Engineer: The target is the putative N-acetyltransferase YjaB: MGQHSVIHTPRQRDYVELTRVWEASVRATHDFLPDSYIELLKNLVLTRYLDAVMLVCTKDSRQRITGFAGVAVGKIEMLFIDPAHRGQGLGKQLLRYAMEQFNADQLDVNEQNTQALAFYLKQGFEVVGRSEVDGMDQPYPLLHMRLRQNQQRSQHA

The starting minibinder is: METPDERAKREEDEAAEKYSDPREQLEARKRVMRRLFKEEVRRNGLENVPESLILYLLFGLFI

Analyst: All structures and binding outcomes here are computed predictions, not measurements.

Engineer: What's the likely effect of L to F at binder position 57?

Analyst: Likely a large loss in binding. L57 nestles against target V26, H30, L33 and L41, and its backbone hydrogen-bonds to W22. The variant has no reliable pose, so I can only infer that the ring fits this pocket poorly.

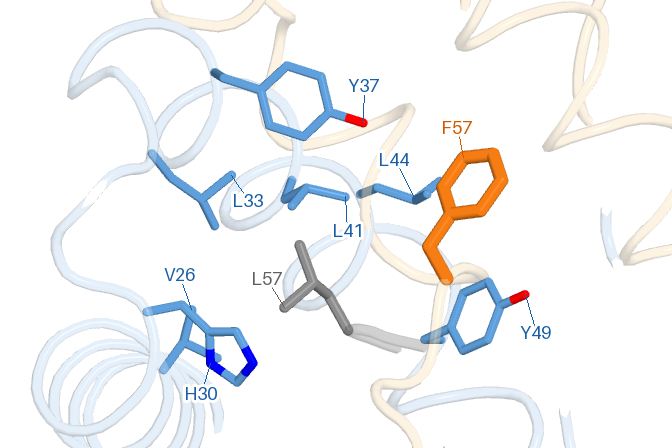
L to F at position 57 on the earlier pose, with the old side chain gray, the new orange, and target residues including V26, H30 and L41 blue. These views use one predicted model apiece and draw its polar contacts as dashes; only those that persist from model to model count as bonds in the text.

Engineer: Does L to P at position 61 improve affinity over the running best?

Analyst: No, predicted affinity is far poorer. L61 touches target F80, while the proline variant cannot be placed with confidence. Proline restricts the backbone and lacks an amide hydrogen, which may not suit this loop.

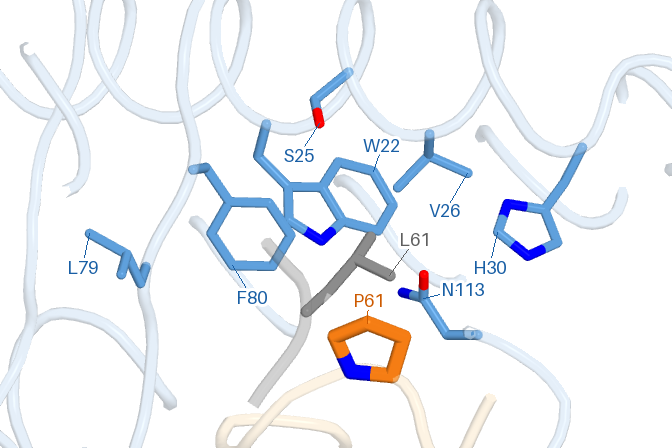
L to P at position 61 on the earlier pose, near target L79 and F80.

Engineer: Would E to M at position 40 be worth keeping?

Analyst: No, modelled binding declines sharply. Both side chains rest on target L40, so the local contact doesn't explain it. Farther away, binder G60 loses its backbone hydrogen bond with target E77, and binder L61 shifts from target F80 to L79.

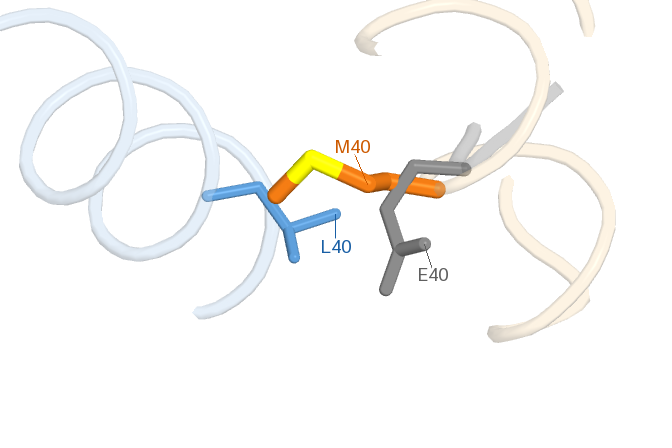
E to M at position 40, beside target L40.

Engineer: Is R to M at position 34, with F to K at position 59, better, worse or the same?

Analyst: Better, as predicted, and it becomes the running best. F59, ending the third helix, lay against target Y49 and E77. K59 forms salt bridges with target E77 and D108, and binder residues 59 and 61 both gain backbone hydrogen bonds with target L79. Position 34 has no consistent contact either way, so 59 seems the likelier cause, though it isn't isolated.

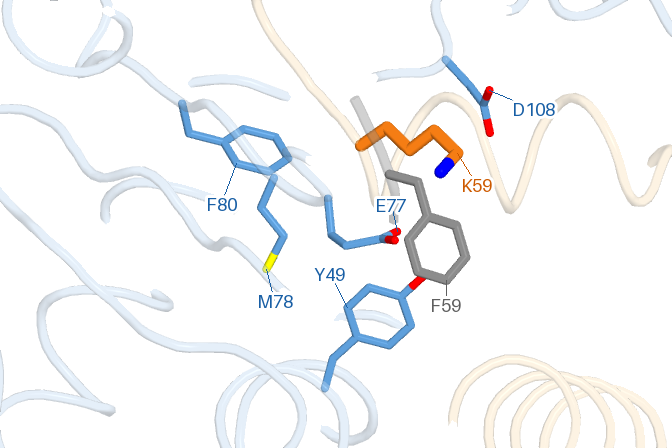
F to K at position 59, near target Y49, E77 and D108.

Engineer: What would you expect from L to I at position 26 with K to L at position 59?

Analyst: Probably much weaker binding. I26 meets target V73, where L26 only grazed the surface nearby. But L59 gives up both salt bridges, and both backbone bonds to target L79 disappear. A hydrophobic residue may suit this acidic patch poorly, though either edit could contribute.

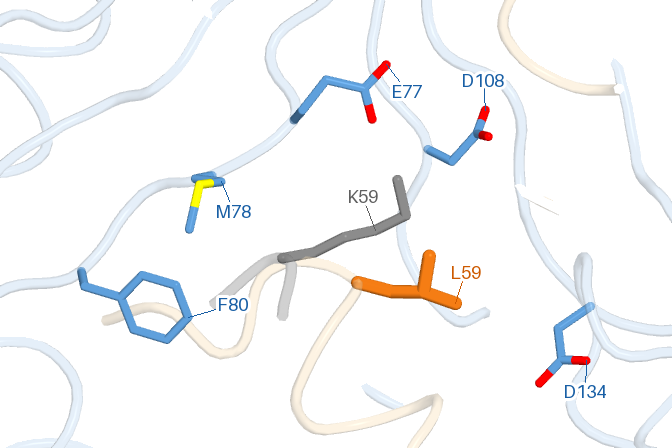
K to L at position 59, near target E77 and D108.

Engineer: What's the likely effect of E to D at position 12?

Analyst: Likely a large loss in binding. E12, on the first helix, forms a salt bridge with target R48, and the variant has no dependable pose. Aspartate keeps the charge but is one carbon shorter, so reach may matter.

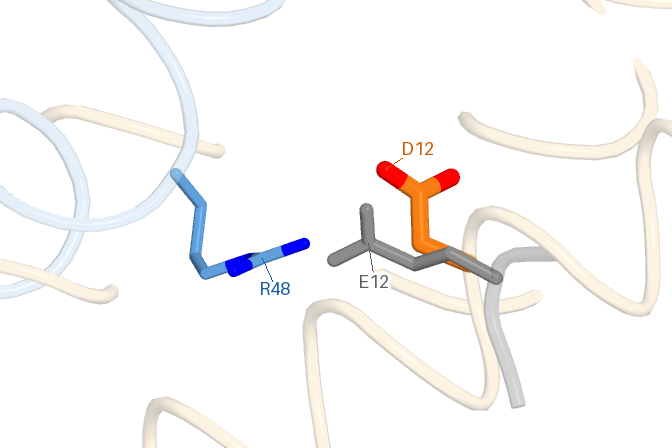
E to D at position 12 on the earlier pose, beside target R48.

Engineer: Does R to M at position 23 give better affinity?

Analyst: No, computed affinity is far poorer. R23 hydrogen-bonds to the backbone of target A72 and V73 and pairs with E77. The variant's placement is uncertain, but methionine's side chain cannot supply those polar links.

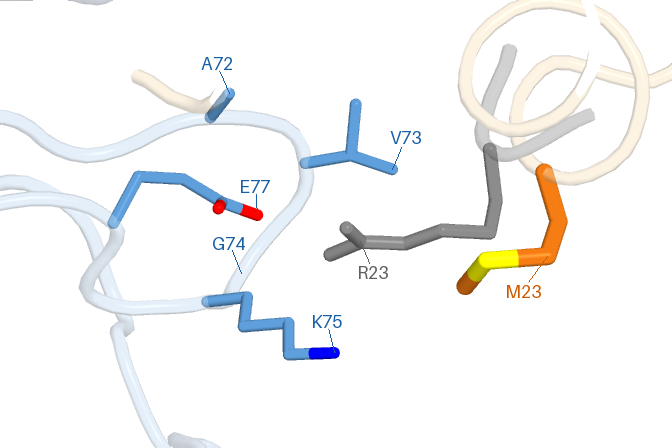
R to M at position 23 on the earlier pose, near target A72, V73 and E77.

Engineer: Would E to F at position 12, with L to M at position 55, be worth keeping?

Analyst: No, predicted binding declines. F12 leans on target R48 without the salt bridge, while binder D5 gains a backbone hydrogen bond to that arginine. M55 loses leucine's contact with target V133. Either loss could be responsible.

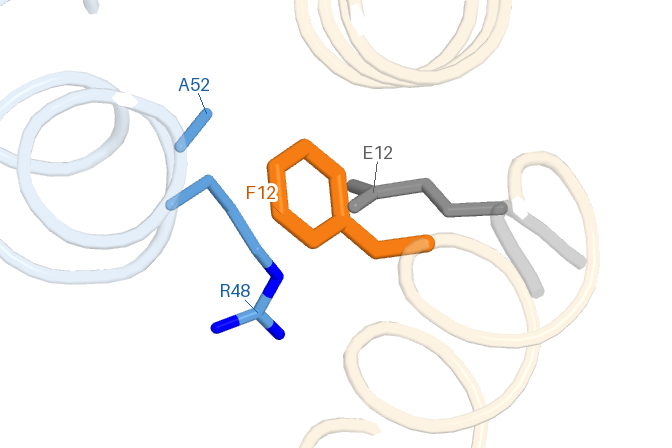
E to F at position 12, near target R48 and A52.

Engineer: Is K to N at position 59 better, worse or the same as the running best?

Analyst: Better in the prediction, and it carries forward. N59 drops the salt bridges but keeps the backbone bond with target L79, while binder P50 and S52 gain contacts with target Y140. This suggests that backbone pairing matters more here than positive charge.

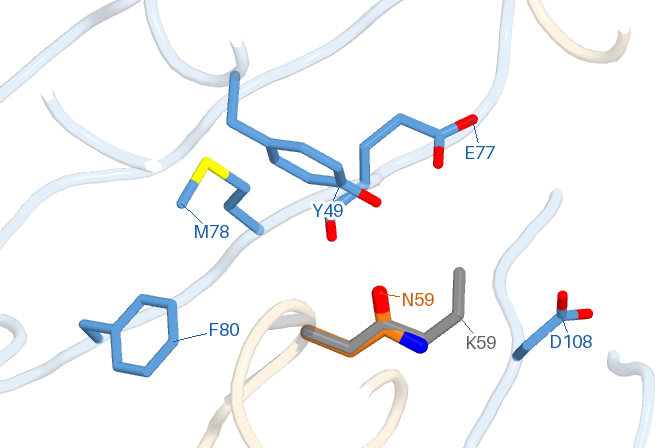
K to N at position 59, near target E77, M78 and D108.

Engineer: What would P to W at position 22, with G to W at position 60, do to binding?

Analyst: Probably weaken it greatly. P22 sits against target V73, and G60 only brushes target L79, F80 and N113. No convincing pose emerges. Tryptophan could crowd either site, or the loop may need glycine's flexibility.

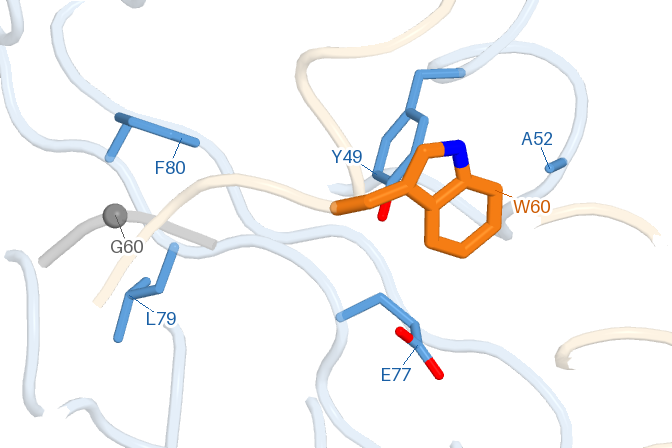
G to W at position 60 on the earlier pose, near target E77, L79 and F80.

Engineer: What's the likely effect of R to D at position 23 with P to L at position 50?

Analyst: Likely a large loss in binding, with no trustworthy pose. Aspartate would put a negative charge where R23 pairs with target E77. P50 touches target Q138 and Y140, and replacing it may also loosen its loop.

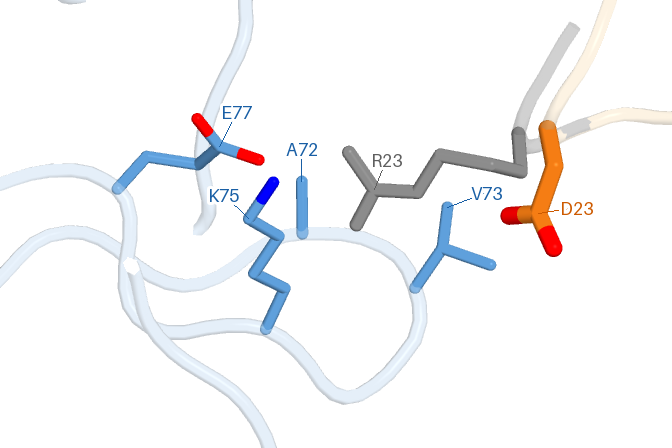
R to D at position 23 on the earlier pose, near target K75 and E77.

Engineer: Does L to N at position 58, with L to A at position 61, improve affinity?

Analyst: No, expected affinity is far poorer. L58 lies against target L41, L44 and Y49, and L61 against target L79, A116, F119 and Y120. The new pose is unresolved, but both edits remove hydrophobic surface, a plausible cause.

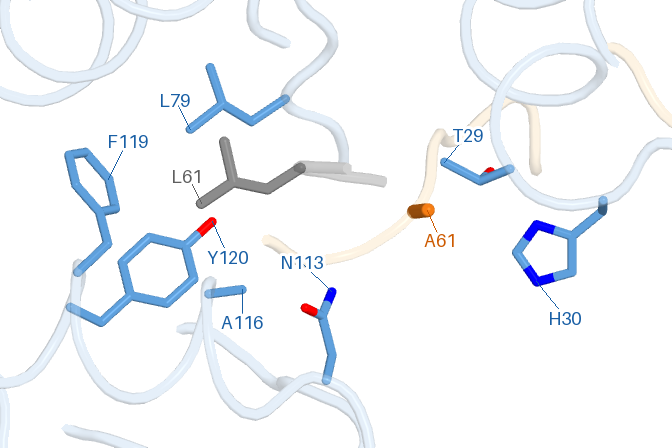
L to A at position 61 on the earlier pose, near target A116, F119 and Y120.

Engineer: Would E to M at position 27, with L to F at position 57, be worth keeping?

Analyst: No, modelled binding declines steeply. M27 removes a like charge near target E77 but makes no lasting contact. F57 keeps leucine's packing partners yet loses the backbone bond to target W22. Since F57 also fared badly alone, it is the likelier cause.

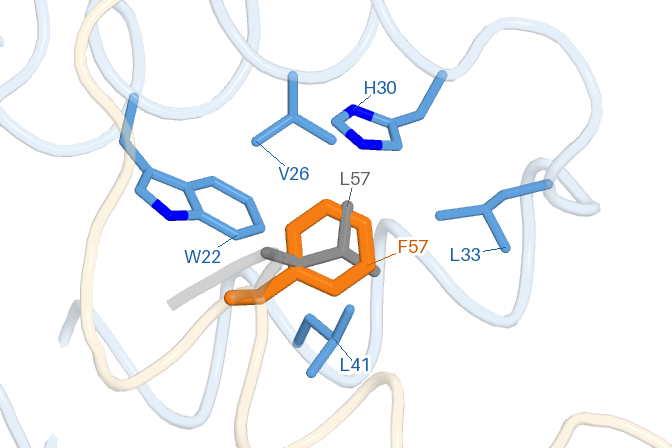
L to F at position 57, near target W22, V26, H30 and L33.

Engineer: Is E to I at position 12 better, worse or the same?

Analyst: Far worse, by prediction. Isoleucine cannot form the salt bridge with target R48, and the variant has no reliable placement. Taken with aspartate and phenylalanine, this suggests the site wants both glutamate's charge and its length.

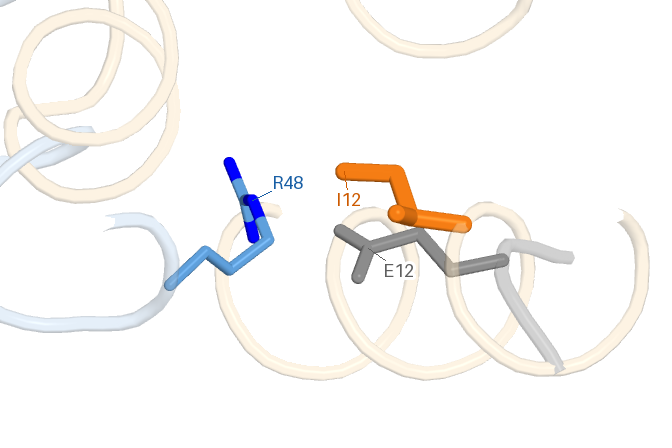
E to I at position 12 on the earlier pose, beside target R48.

Engineer: What would you expect L to E at position 61 to do to binding?

Analyst: Probably almost nothing, so leucine stays. E61 loses the hydrophobic packing but keeps the backbone bond with target L79 and hydrogen-bonds to target N113. Those polar links may make up for the lost packing.

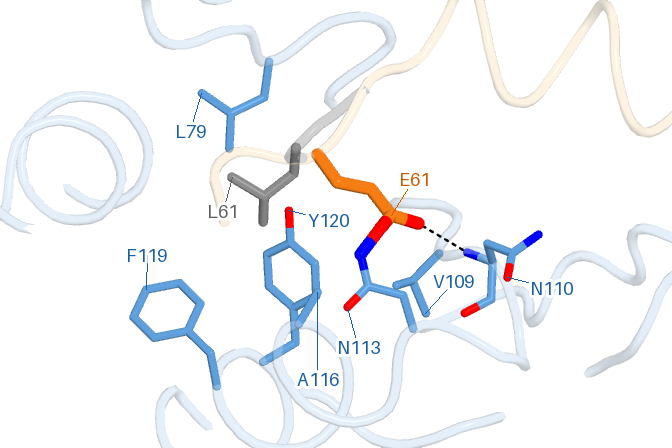
L to E at position 61, near target L79, N113 and F119.

Engineer: What's the likely effect of F to Q at position 62?

Analyst: Likely no real change, and the running best stands. F62 touches target S25, V26, T29, H30 and F80, whereas Q62 rests on T29 and R86. The ring appears dispensable despite its broader contact.

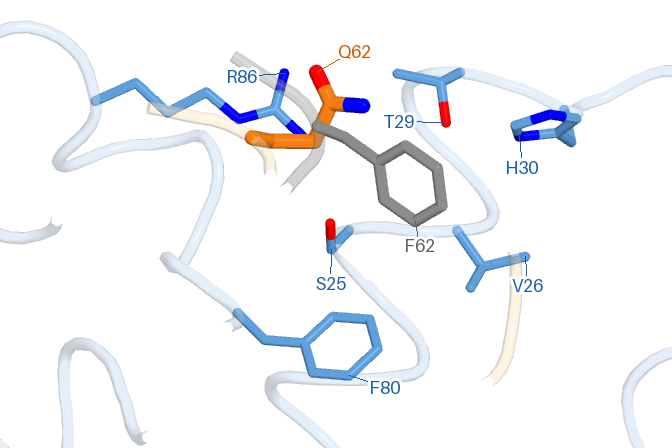
F to Q at position 62, near target T29, F80 and R86.

Engineer: Does Y to S at position 56, with I to F at position 63, give better affinity?

Analyst: Yes, predicted affinity is better, and both edits are kept. Y56 touched target H30, N110, Q112 and N113, while S56 retains only N110. Terminal F63 adds target A116 to isoleucine's Q115 and F119, and binder L53 now reaches target F32. Serine may ease crowding while the new ring covers more surface, but their contributions can't be separated.

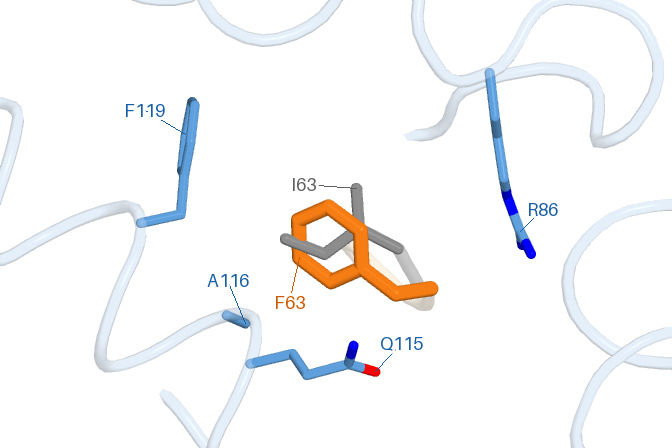
I to F at position 63, near target Q115, A116 and F119.

Engineer: Would E to Q at position 51, with I to F at position 54, be worth keeping?

Analyst: No, computed binding declines sharply. I54 only skimmed target Y37 and L41, whereas F54 presses on L41 and M136. Q51 moves from target V133 to M136, and binder residues 51 and 52 lose their hydrogen bonds to target D134. The new packing may come at the cost of that network.

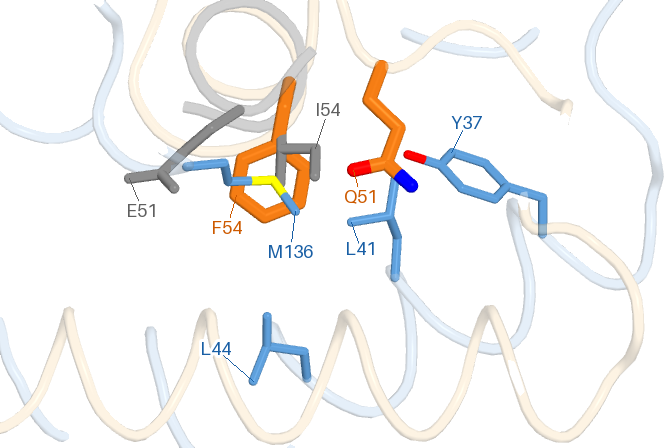
E to Q at position 51 and I to F at position 54, with the old binder laid onto the new pose, near target L41 and M136.

Engineer: Which design is best overall?

Analyst: The one carrying M34, S56, N59 and F63. It has a confident modelled interface and is predicted to bind far better than the start: METPDERAKREEDEAAEKYSDPREQLEARKRVMMRLFKEEVRRNGLENVPESLILSLLNGLFF

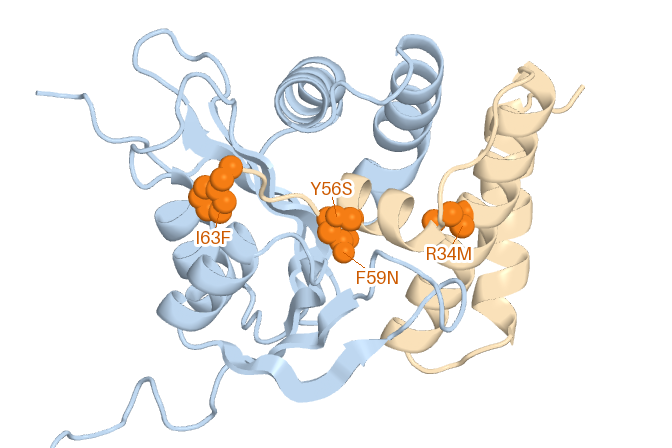
The final complex, with the target pale blue, the binder pale orange and side chains changed from the start as orange spheres.

Engineer: What does this target want from a binder?

Analyst: The predictions favor glutamate at 12 for target R48, and arginine at 23 for target E77 and the nearby backbone. They favor leucines at 57 and 58 on the hydrophobic surface around target L41, which the unedited binder F37 also covers. Position 59 does best with asparagine, its backbone and that of 61 pairing with target L79. Serine at 56 with phenylalanine at 63 helps, and the hydrogen bonds from 51 and 52 to target D134 seem worth preserving.

Position 61 tolerates glutamate, and 62 glutamine. The predictions argue against replacing binder E12 or R23, and against methionine at 40, phenylalanine at 57 and proline at 61. Leucine at 59, tryptophans at 22 and 60, and phenylalanine at 54 also look risky, though that evidence comes only from paired edits.